How does a binder grip a surface of loops and helices where acidic side chains lie among basic ones, with only scattered nonpolar patches? Charges must find partners, and polar groups that give up water need hydrogen bonds in return. The target here is a RidA family protein from Actinomycetes, and the binder is a nanobody. Every structure and binding effect described is a computed prediction, not a measurement.

Target: MSSAVTLIRSSSLSDVAEYAYAASAAVGSRLIFLAGACPLNEDGTTAAVGDYAGQAAKAVENMRIALADAGASINDVISTRVLVASSKQKDLGTAWEVVRAAFGDHDVPSTLMGVTVLGYHDQLVEIEAVAAVLDS

Starting nanobody: QVQLVESGGGLVQAEGSLRLSCLVSGDIRVLLSMGWYRQAPGKQREFVARIRSGGSTEYADSVRGRFTISKDNSKKTLYLQMGSLQPEDTAVYYCRLYYFGDYWGQGTQVTVSS

Structure prediction before any mutation:
Amino acid sequence: MSSAVTLIRSSSLSDVAEYAYAASAAVGSRLIFLAGACPLNEDGTTAAVGDYAGQAAKAVENMRIALADAGASINDVISTRVLVASSKQKDLGTAWEVVRAAFGDHDVPSTLMGVTVLGYHDQLVEIEAVAAVLDS
Amino acid sequence: QVQLVESGGGLVQAEGSLRLSCLVSGDIRVLLSMGWYRQAPGKQREFVARIRSGGSTEYADSVRGRFTISKDNSKKTLYLQMGSLQPEDTAVYYCRLYYFGDYWGQGTQVTVSS
């Protein structure tokens, strides 16, 4: 299935970034705004308590399910925000490694930030995503 | 902490081959995007090759067709296979890990004699 998303890279900005600096959606695409993906089990409890990498993996898994329910896949994602409950850059990096690996070569524009607390009990990671699809 | 250590450099005759290695050690779970750069005396550091998290590759025009970048996630090692080497390839070669800390190796000397 062809992607509605085009990653826009820069030859002028630093190449240290593991993401494209921008992305555009094709004319006529349908935008999909996902709720923040949380590392929740089916019973509403938080998976992988105390484990940034494990919670990032569970949040990615839940994000993939939400995308599929909306008729999309991870390659249709046009931007993300990765929220991590921590003041330590090491914890942000741990979560980022998991999320970035899941996206592979689809290095969408992204924000990574530490936050004081996330909404669910024991929650350490949340992933916001927007996707774009071409209905054909 | 993350460290990158290059090896495999040396002296080689023109048209020869070398394989560079970059061992990544420290607190990192997965090799994501990595690359090779080089710097000849008196010149700016220049891009050579990149391999992205999903395995896709990019090469500078000057090395396309002669060099091959690869990685082995199980060994946490980045490679550069250099073939058809020319005197113009003489440089210190650096590996780079594209990560928030932006990590570089110390470099390994490659010298191509005519």
């Amino acid at each position: 299935m062809s992607s509605a998303v085009t990653l826009i890279r820069s030859s002028s900005l630093s190449d240290v970034a593991e993401y494209a600096y921008a992305a555009s959606a094709a004319v006529g695409s349908r935008l999909i705004f996902l709720a923040g993906a949380c590392p929740l089990n089916e019973d509403g409890t938080t998976a992988a308590v105390g484990d940034y990498a494990g919670q990032a993996a569970k949040a990615v898994e839940n994000m993939r399910i939400a995308l599929a329910d909306a008729g999309a896949s991870i390659n249709d994602v046009i931007s993300t925000r990765v929220l991590v409950a921590s003041s330590k850059q090491k914890d942000l990096g741990t979560a980022w490694e998991v999320v970035r690996a899941a996206f592979g070569d689809h290095d969408v524009p992204s924000t990574l930030m530490g936050v004081t607390v996330l909404g669910y009990h024991d929650q350490l990671v949340e992933i916001e995503a927007v996707a774009a699809v071409l209905d054909s | 902490q993350v460290q990158l250590v290059e090896s495999g450099g040396g002296l080689v005759q023109a048209e020869g081959s070398l394989r560079l290695s970059c061992l990544v050690s420290g607190d990192i779970r997965v090799l994501l995007s990595m690359g090779w750069y080089r710097q000849a005396p008196g010149k700016q550091r220049e891009f050579v090759a990149r391999i992205r998290s999903g395995g896709s590759t990019e090469y500078a025009d000057s090395v396309r067709g002669r060099f091959t970048i690869s990685k082995d996630n199980s060994k946490k090692t980045l490679y550069l296979q250099m073939g058809s080497l020319q005197p113009e390839d003489t440089a210190v070669y650096y590996c780079r890990l594209y990560y928030f800390g932006d990590y570089w190796g110390q470099g390994t000397q490659v010298t191509v004699s005519s």

Residues are numbered sequentially along each chain, without antibody-specific numbering. All mutations are in the binder, and each step is compared with the parent sequence, the best design so far.

## Step 1: G54L

Q: In CDR2, the backbone of binder G54 hydrogen-bonds to target D105. What does G54L do?

A: It is predicted to impair binding, and no reliable bound structure emerges. The loop may need glycine's flexibility or small size.

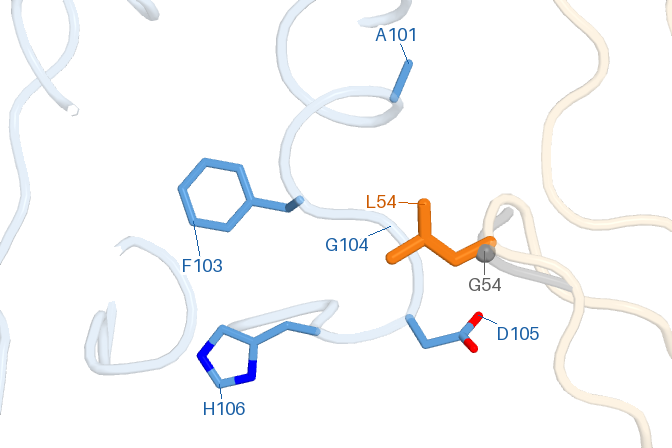
G54L is overlaid on the parent's pose near target G104 and D105, with the old side chain gray, the new one orange and target residues blue. These views use one predicted model apiece and draw its polar contacts as dashes; the text counts only contacts that most of the models share.

## Step 2: S33W/Y98F

Q: Binder S33 in CDR1 grazes target E18, while Y98 in CDR3 rests against target D15 and V16. How does S33W/Y98F fare?

A: The pair is predicted to improve binding and becomes the parent sequence. W33 hydrogen-bonds to D15 and its backbone, packs against V16 and makes a backbone hydrogen bond to E18. F98 keeps the V16 contact. Binder R52 gains bonds to D15 and S53 to E18, while Y37 loses its hydrogen bond to D15, and G54 and S56 lose their backbone bonds to D105. Tryptophan's broad ring and NH donor plausibly suit this partly polar loop, though neither mutation is tested alone.

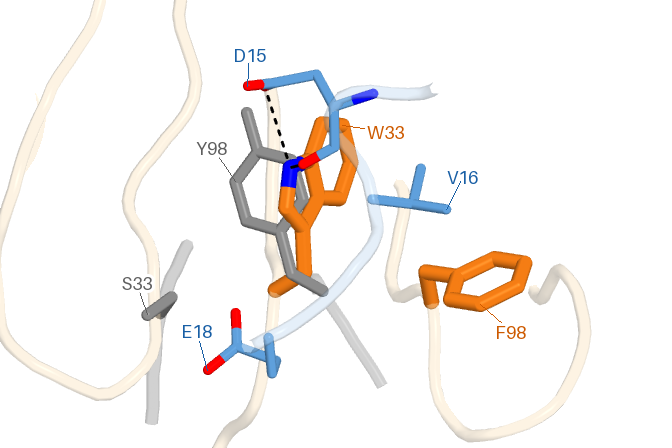
S33W/Y98F is shown with target D15, V16 and E18.

## Step 3: R52S

Q: Binder R52 in CDR2 forms salt bridges with target D15 and D107 and hydrogen-bonds to the D15 backbone, but lies near the target's positive R9. What follows from R52S?

A: The variant is predicted to bind far more weakly and cannot be placed with confidence. Losing those bonds probably outweighs any relief from repulsion.

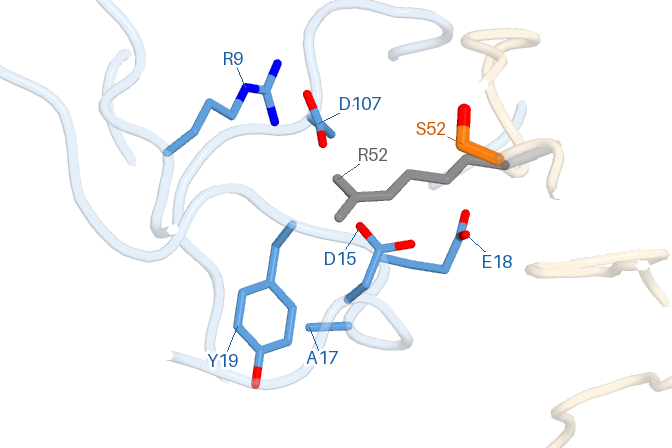
R52S is overlaid on the parent's pose near target R9, D15 and D107.

## Step 4: D27S/G54R

Q: Binder D27 in CDR1 forms a salt bridge with target K90, and G54 now only brushes target R100, G104 and D105. What about D27S/G54R?

A: This is predicted to impair binding severely, leaving the complex uncertain. Serine gives up a charge pair and arginine may crowd CDR2; either could be responsible.

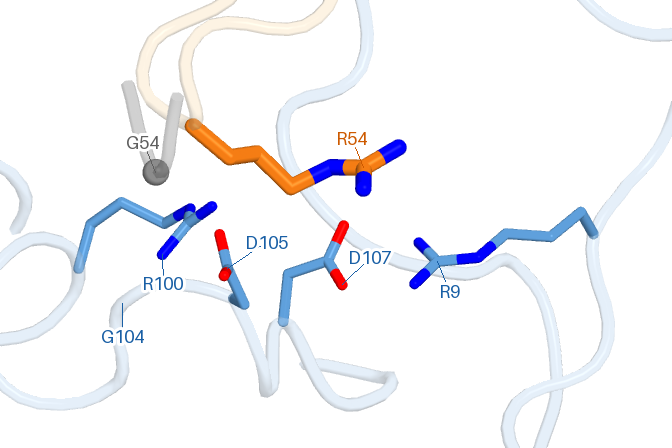
G54R is shown near target R9, R100, D105 and D107.

## Step 5: R50H/R52H

Q: Binder R50 in CDR2 joins R52 in pairing with target D15. What is the effect of R50H/R52H?

A: Much weaker binding is predicted, with no dependable binding mode. Histidine is shorter and mostly uncharged at neutral pH, so it probably cannot sustain these salt bridges.

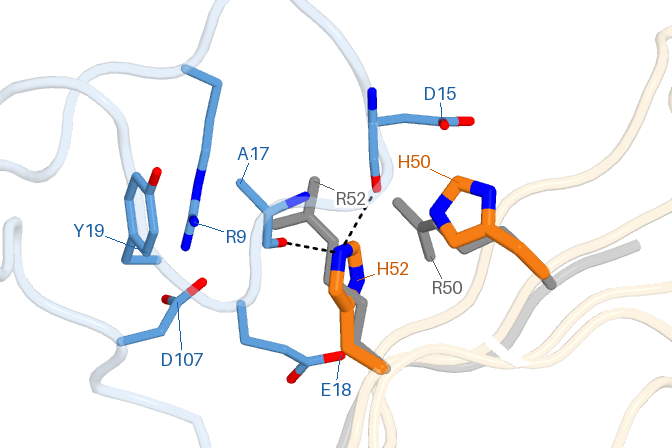
R50H/R52H is shown with target D15, E18 and D107.

## Step 6: L32M

Q: Binder L32 in CDR1 lies against target E18. Does L32M change anything?

A: Predicted binding is essentially unchanged, so the parent sequence stays. M32 touches target E18, W96, E97 and R100, but the wider contact brings no evident gain. Either nonpolar side chain seems acceptable.

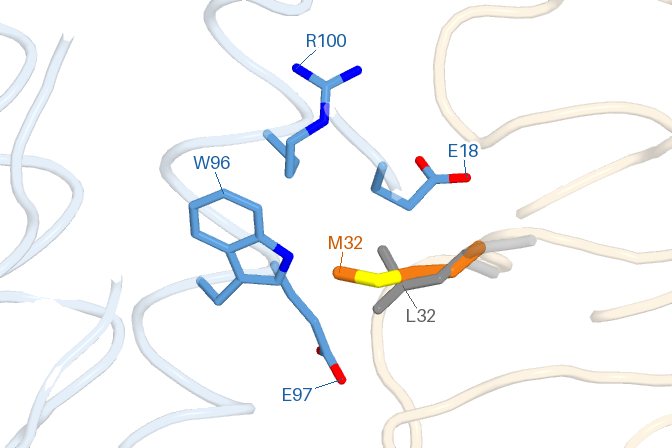
L32M is shown with target E18, W96, E97 and R100.

## Step 7: R52H

Q: Binder R52 links target D15 and D107. What does R52H do with R50 left in place?

A: It is predicted to impair binding greatly, and the placement is again unreliable. This mutation alone could therefore account for step 5, which leaves the importance of R50 unsettled.

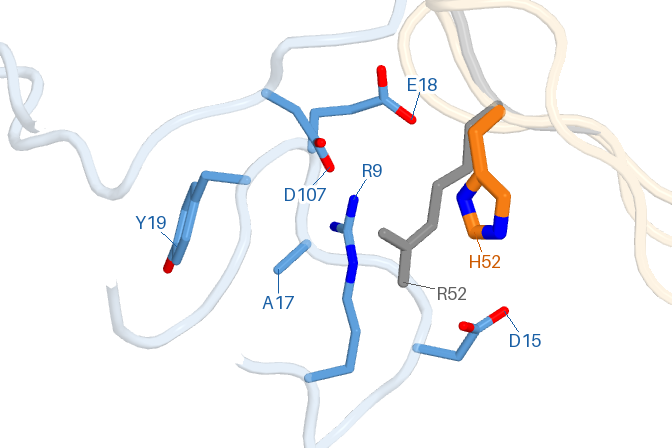
R52H is overlaid on the parent's pose near target R9, D15 and D107.

## Step 8: I28Y/S53T

Q: Binder I28 in CDR1 has only glancing contact with target E97, while S53 in CDR2 hydrogen-bonds to target E18 and R100. How does I28Y/S53T compare?

A: It is predicted to bind more weakly. Y28 packs against E97. T53 keeps the E18 bonds but rests against target R100 and A101 without the R100 hydrogen bond. Binder W33 loses a hydrogen bond to D15, and V30 its packing against E97. Extra bulk at either position may shift the loops.

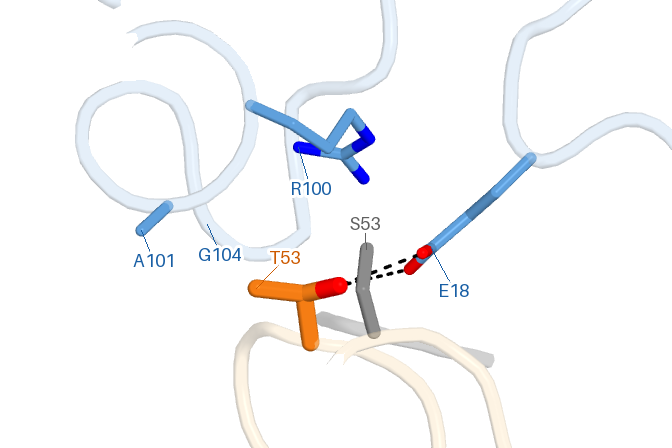
S53T is shown with target E18, R100 and A101.

## Step 9: S53V/Y99R

Q: Binder S53 bonds to target E18 and R100, and Y99 in CDR3 both packs against and hydrogen-bonds to target E97. What comes of S53V/Y99R?

A: A large loss of binding is predicted. R99 forms a salt bridge with E97, and V53 contacts target R100, A101 and G104 but no longer bonds to E18. Binder G54 and S56 regain backbone bonds to D105, while W33 and R52 each lose a hydrogen bond to D15. The binder seems to shift away from the D15 loop, though either mutation could be the cause.

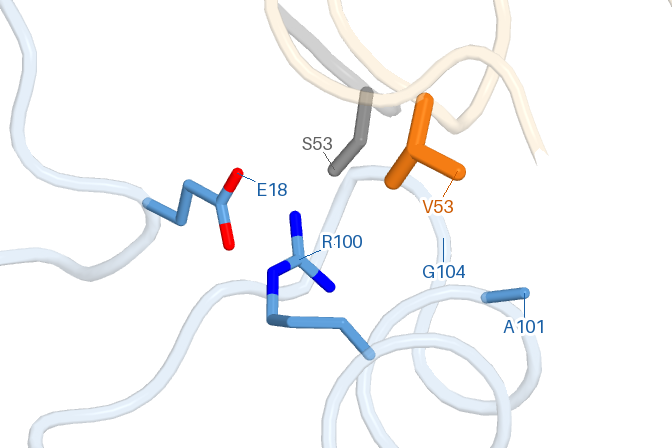
S53V is shown with target E18, R100, A101 and G104.

## Step 10: R29F/G54S

Q: Binder R29 in CDR1 makes a backbone hydrogen bond to target E97, and G54 sits lightly by target D105. What does R29F/G54S do?

A: The pair is predicted to impair binding sharply and yields no trustworthy complex. Phenylalanine removes a positive charge near E97, and even serine may restrict CDR2. The two effects cannot be separated.

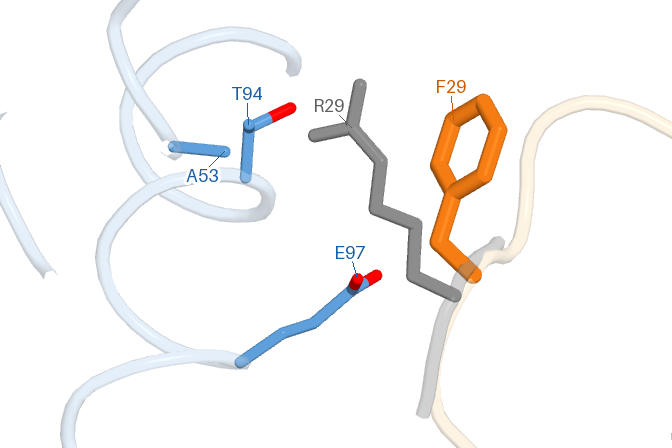
R29F is overlaid on the parent's pose near target A53, T94 and E97.

## Step 11: R52K

Q: Binder R52 pairs with target D15 and D107. How does R52K, which keeps the charge, perform?

A: It is predicted to bind far more weakly, with its position on the target unresolved. Since serine, histidine and lysine all fare badly, the site probably needs arginine's reach and its flat guanidinium group, which donates hydrogen bonds in several directions.

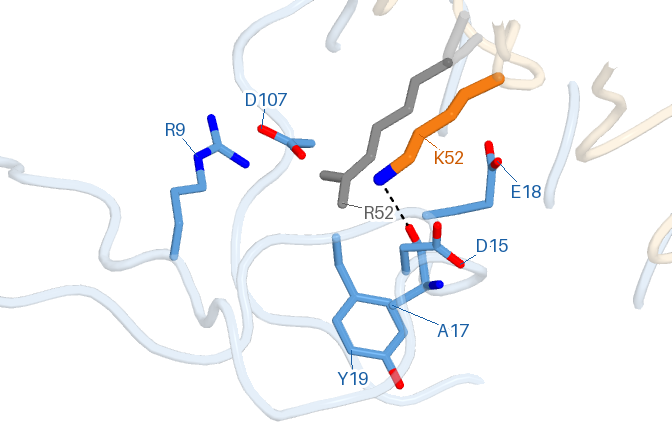
R52K is shown with target R9, D15, E18 and D107.

## Step 12: S53A

Q: Binder S53 hydrogen-bonds to target E18 and R100. What happens with S53A?

A: The variant is predicted to bind more tightly and becomes the parent sequence. Binder A53 keeps the backbone bond to E18 and packs against R100. Binder V30 gains contact with target A101 and R52 with E18, while L32 leaves E18. The hydroxyl appears dispensable, and a small side chain may seat the loop better. That fits the threonine and valine results, although both involve a second mutation.

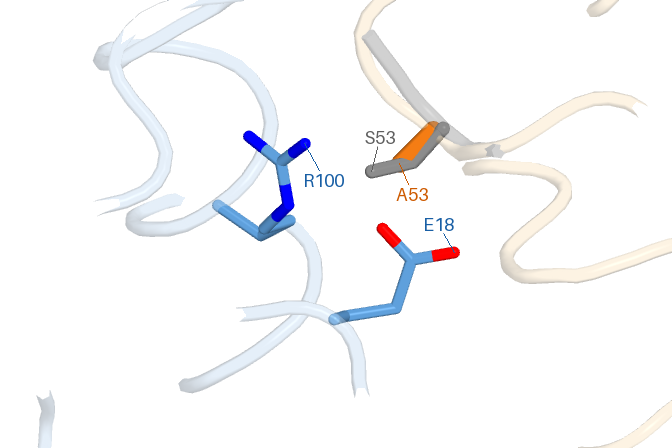
S53A is shown with target E18 and R100.

## Step 13: S56R

Q: Binder S56 in CDR2 makes only slight contact with target D105. What is the result of S56R?

A: It is predicted to impair binding. R56 gains a salt bridge with target D107 and a backbone bond to D105, but approaches target R9, and binder W33 loses a hydrogen bond to D15. Repulsion and a disturbed grip on D15 may outweigh the gains.

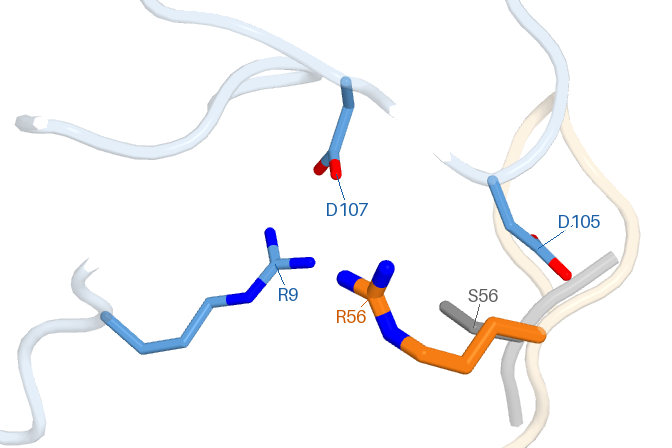
S56R is shown with target R9, D105 and D107.

## Step 14: W33L/A53L

Q: Binder W33 engages target D15, V16 and E18, while binder A53 contacts E18 and R100. How does W33L/A53L fare?

A: Far weaker binding is predicted, and no convincing arrangement is found. Leucine lacks tryptophan's ring and donor at 33 and may be too large at 53. Either change could explain the loss.

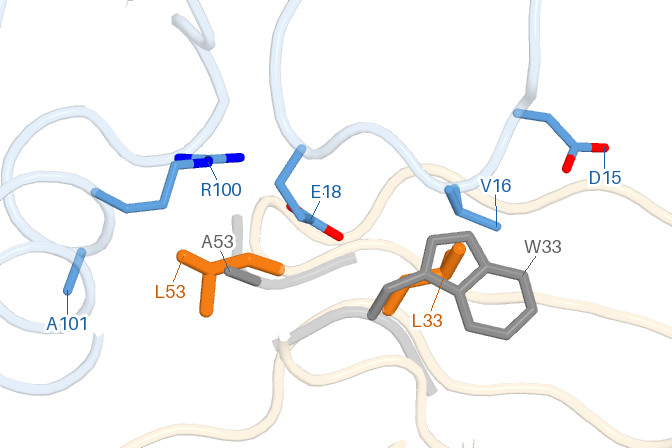
W33L/A53L is shown with target D15, V16, E18 and R100.

## Step 15: E58K

Q: Binder E58 in CDR2 has no lasting contact with the target. What does E58K do?

A: It is predicted to improve binding and is kept. K58 only skims target D15, and binder L32 regains contact with E18. These contacts explain little, but replacing a negative charge with a positive one near D15 may help from a distance.

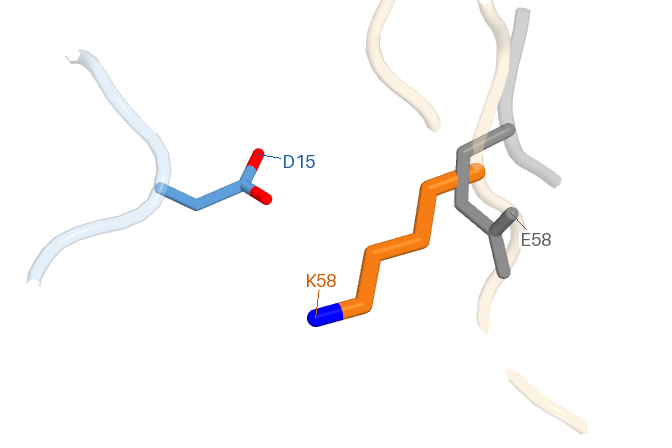
E58K is shown with target D15.

## What the target wants

The best design carries S33W/S53A/E58K/Y98F and is predicted to bind far more tightly than the start, with moderate confidence in the modelled interface.

Final nanobody: QVQLVESGGGLVQAEGSLRLSCLVSGDIRVLLWMGWYRQAPGKQREFVARIRAGGSTKYADSVRGRFTISKDNSKKTLYLQMGSLQPEDTAVYYCRLFYFGDYWGQGTQVTVSS

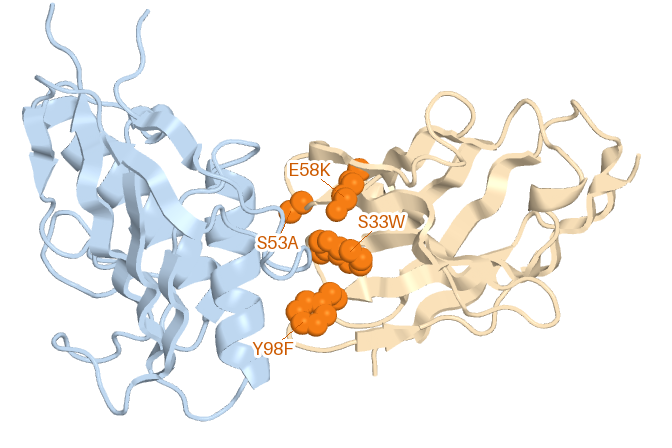
The final complex shows the target in pale blue and the binder in pale orange, with side chains that differ from the start as orange spheres.

The predictions favor a binder centered on the target loop from D15 to E18. Arginine at binder 52 has the clearest support, and it shares D15 with R50. Tryptophan at 33 supplies both packing and hydrogen bonds, F98 covers target V16, and lysine is preferred to glutamate at 58. Small residues seem to suit the middle of CDR2, with alanine at 53 and glycine at 54.

Along the target's helical face, the model pairs binder D27 with K90, sets the backbones of binder R29 and V30 against E97, and places aromatic Y99 and F100 over target G93, W96, E97 and L112. None of these binder positions is tested alone. Binder 32 accepts leucine or methionine.

The predictions argue against replacing R52, even with lysine, adding bulk at 53 or 54, placing arginine at 56 near target R9, and gaining peripheral salt bridges at the expense of hydrogen bonds to target D15.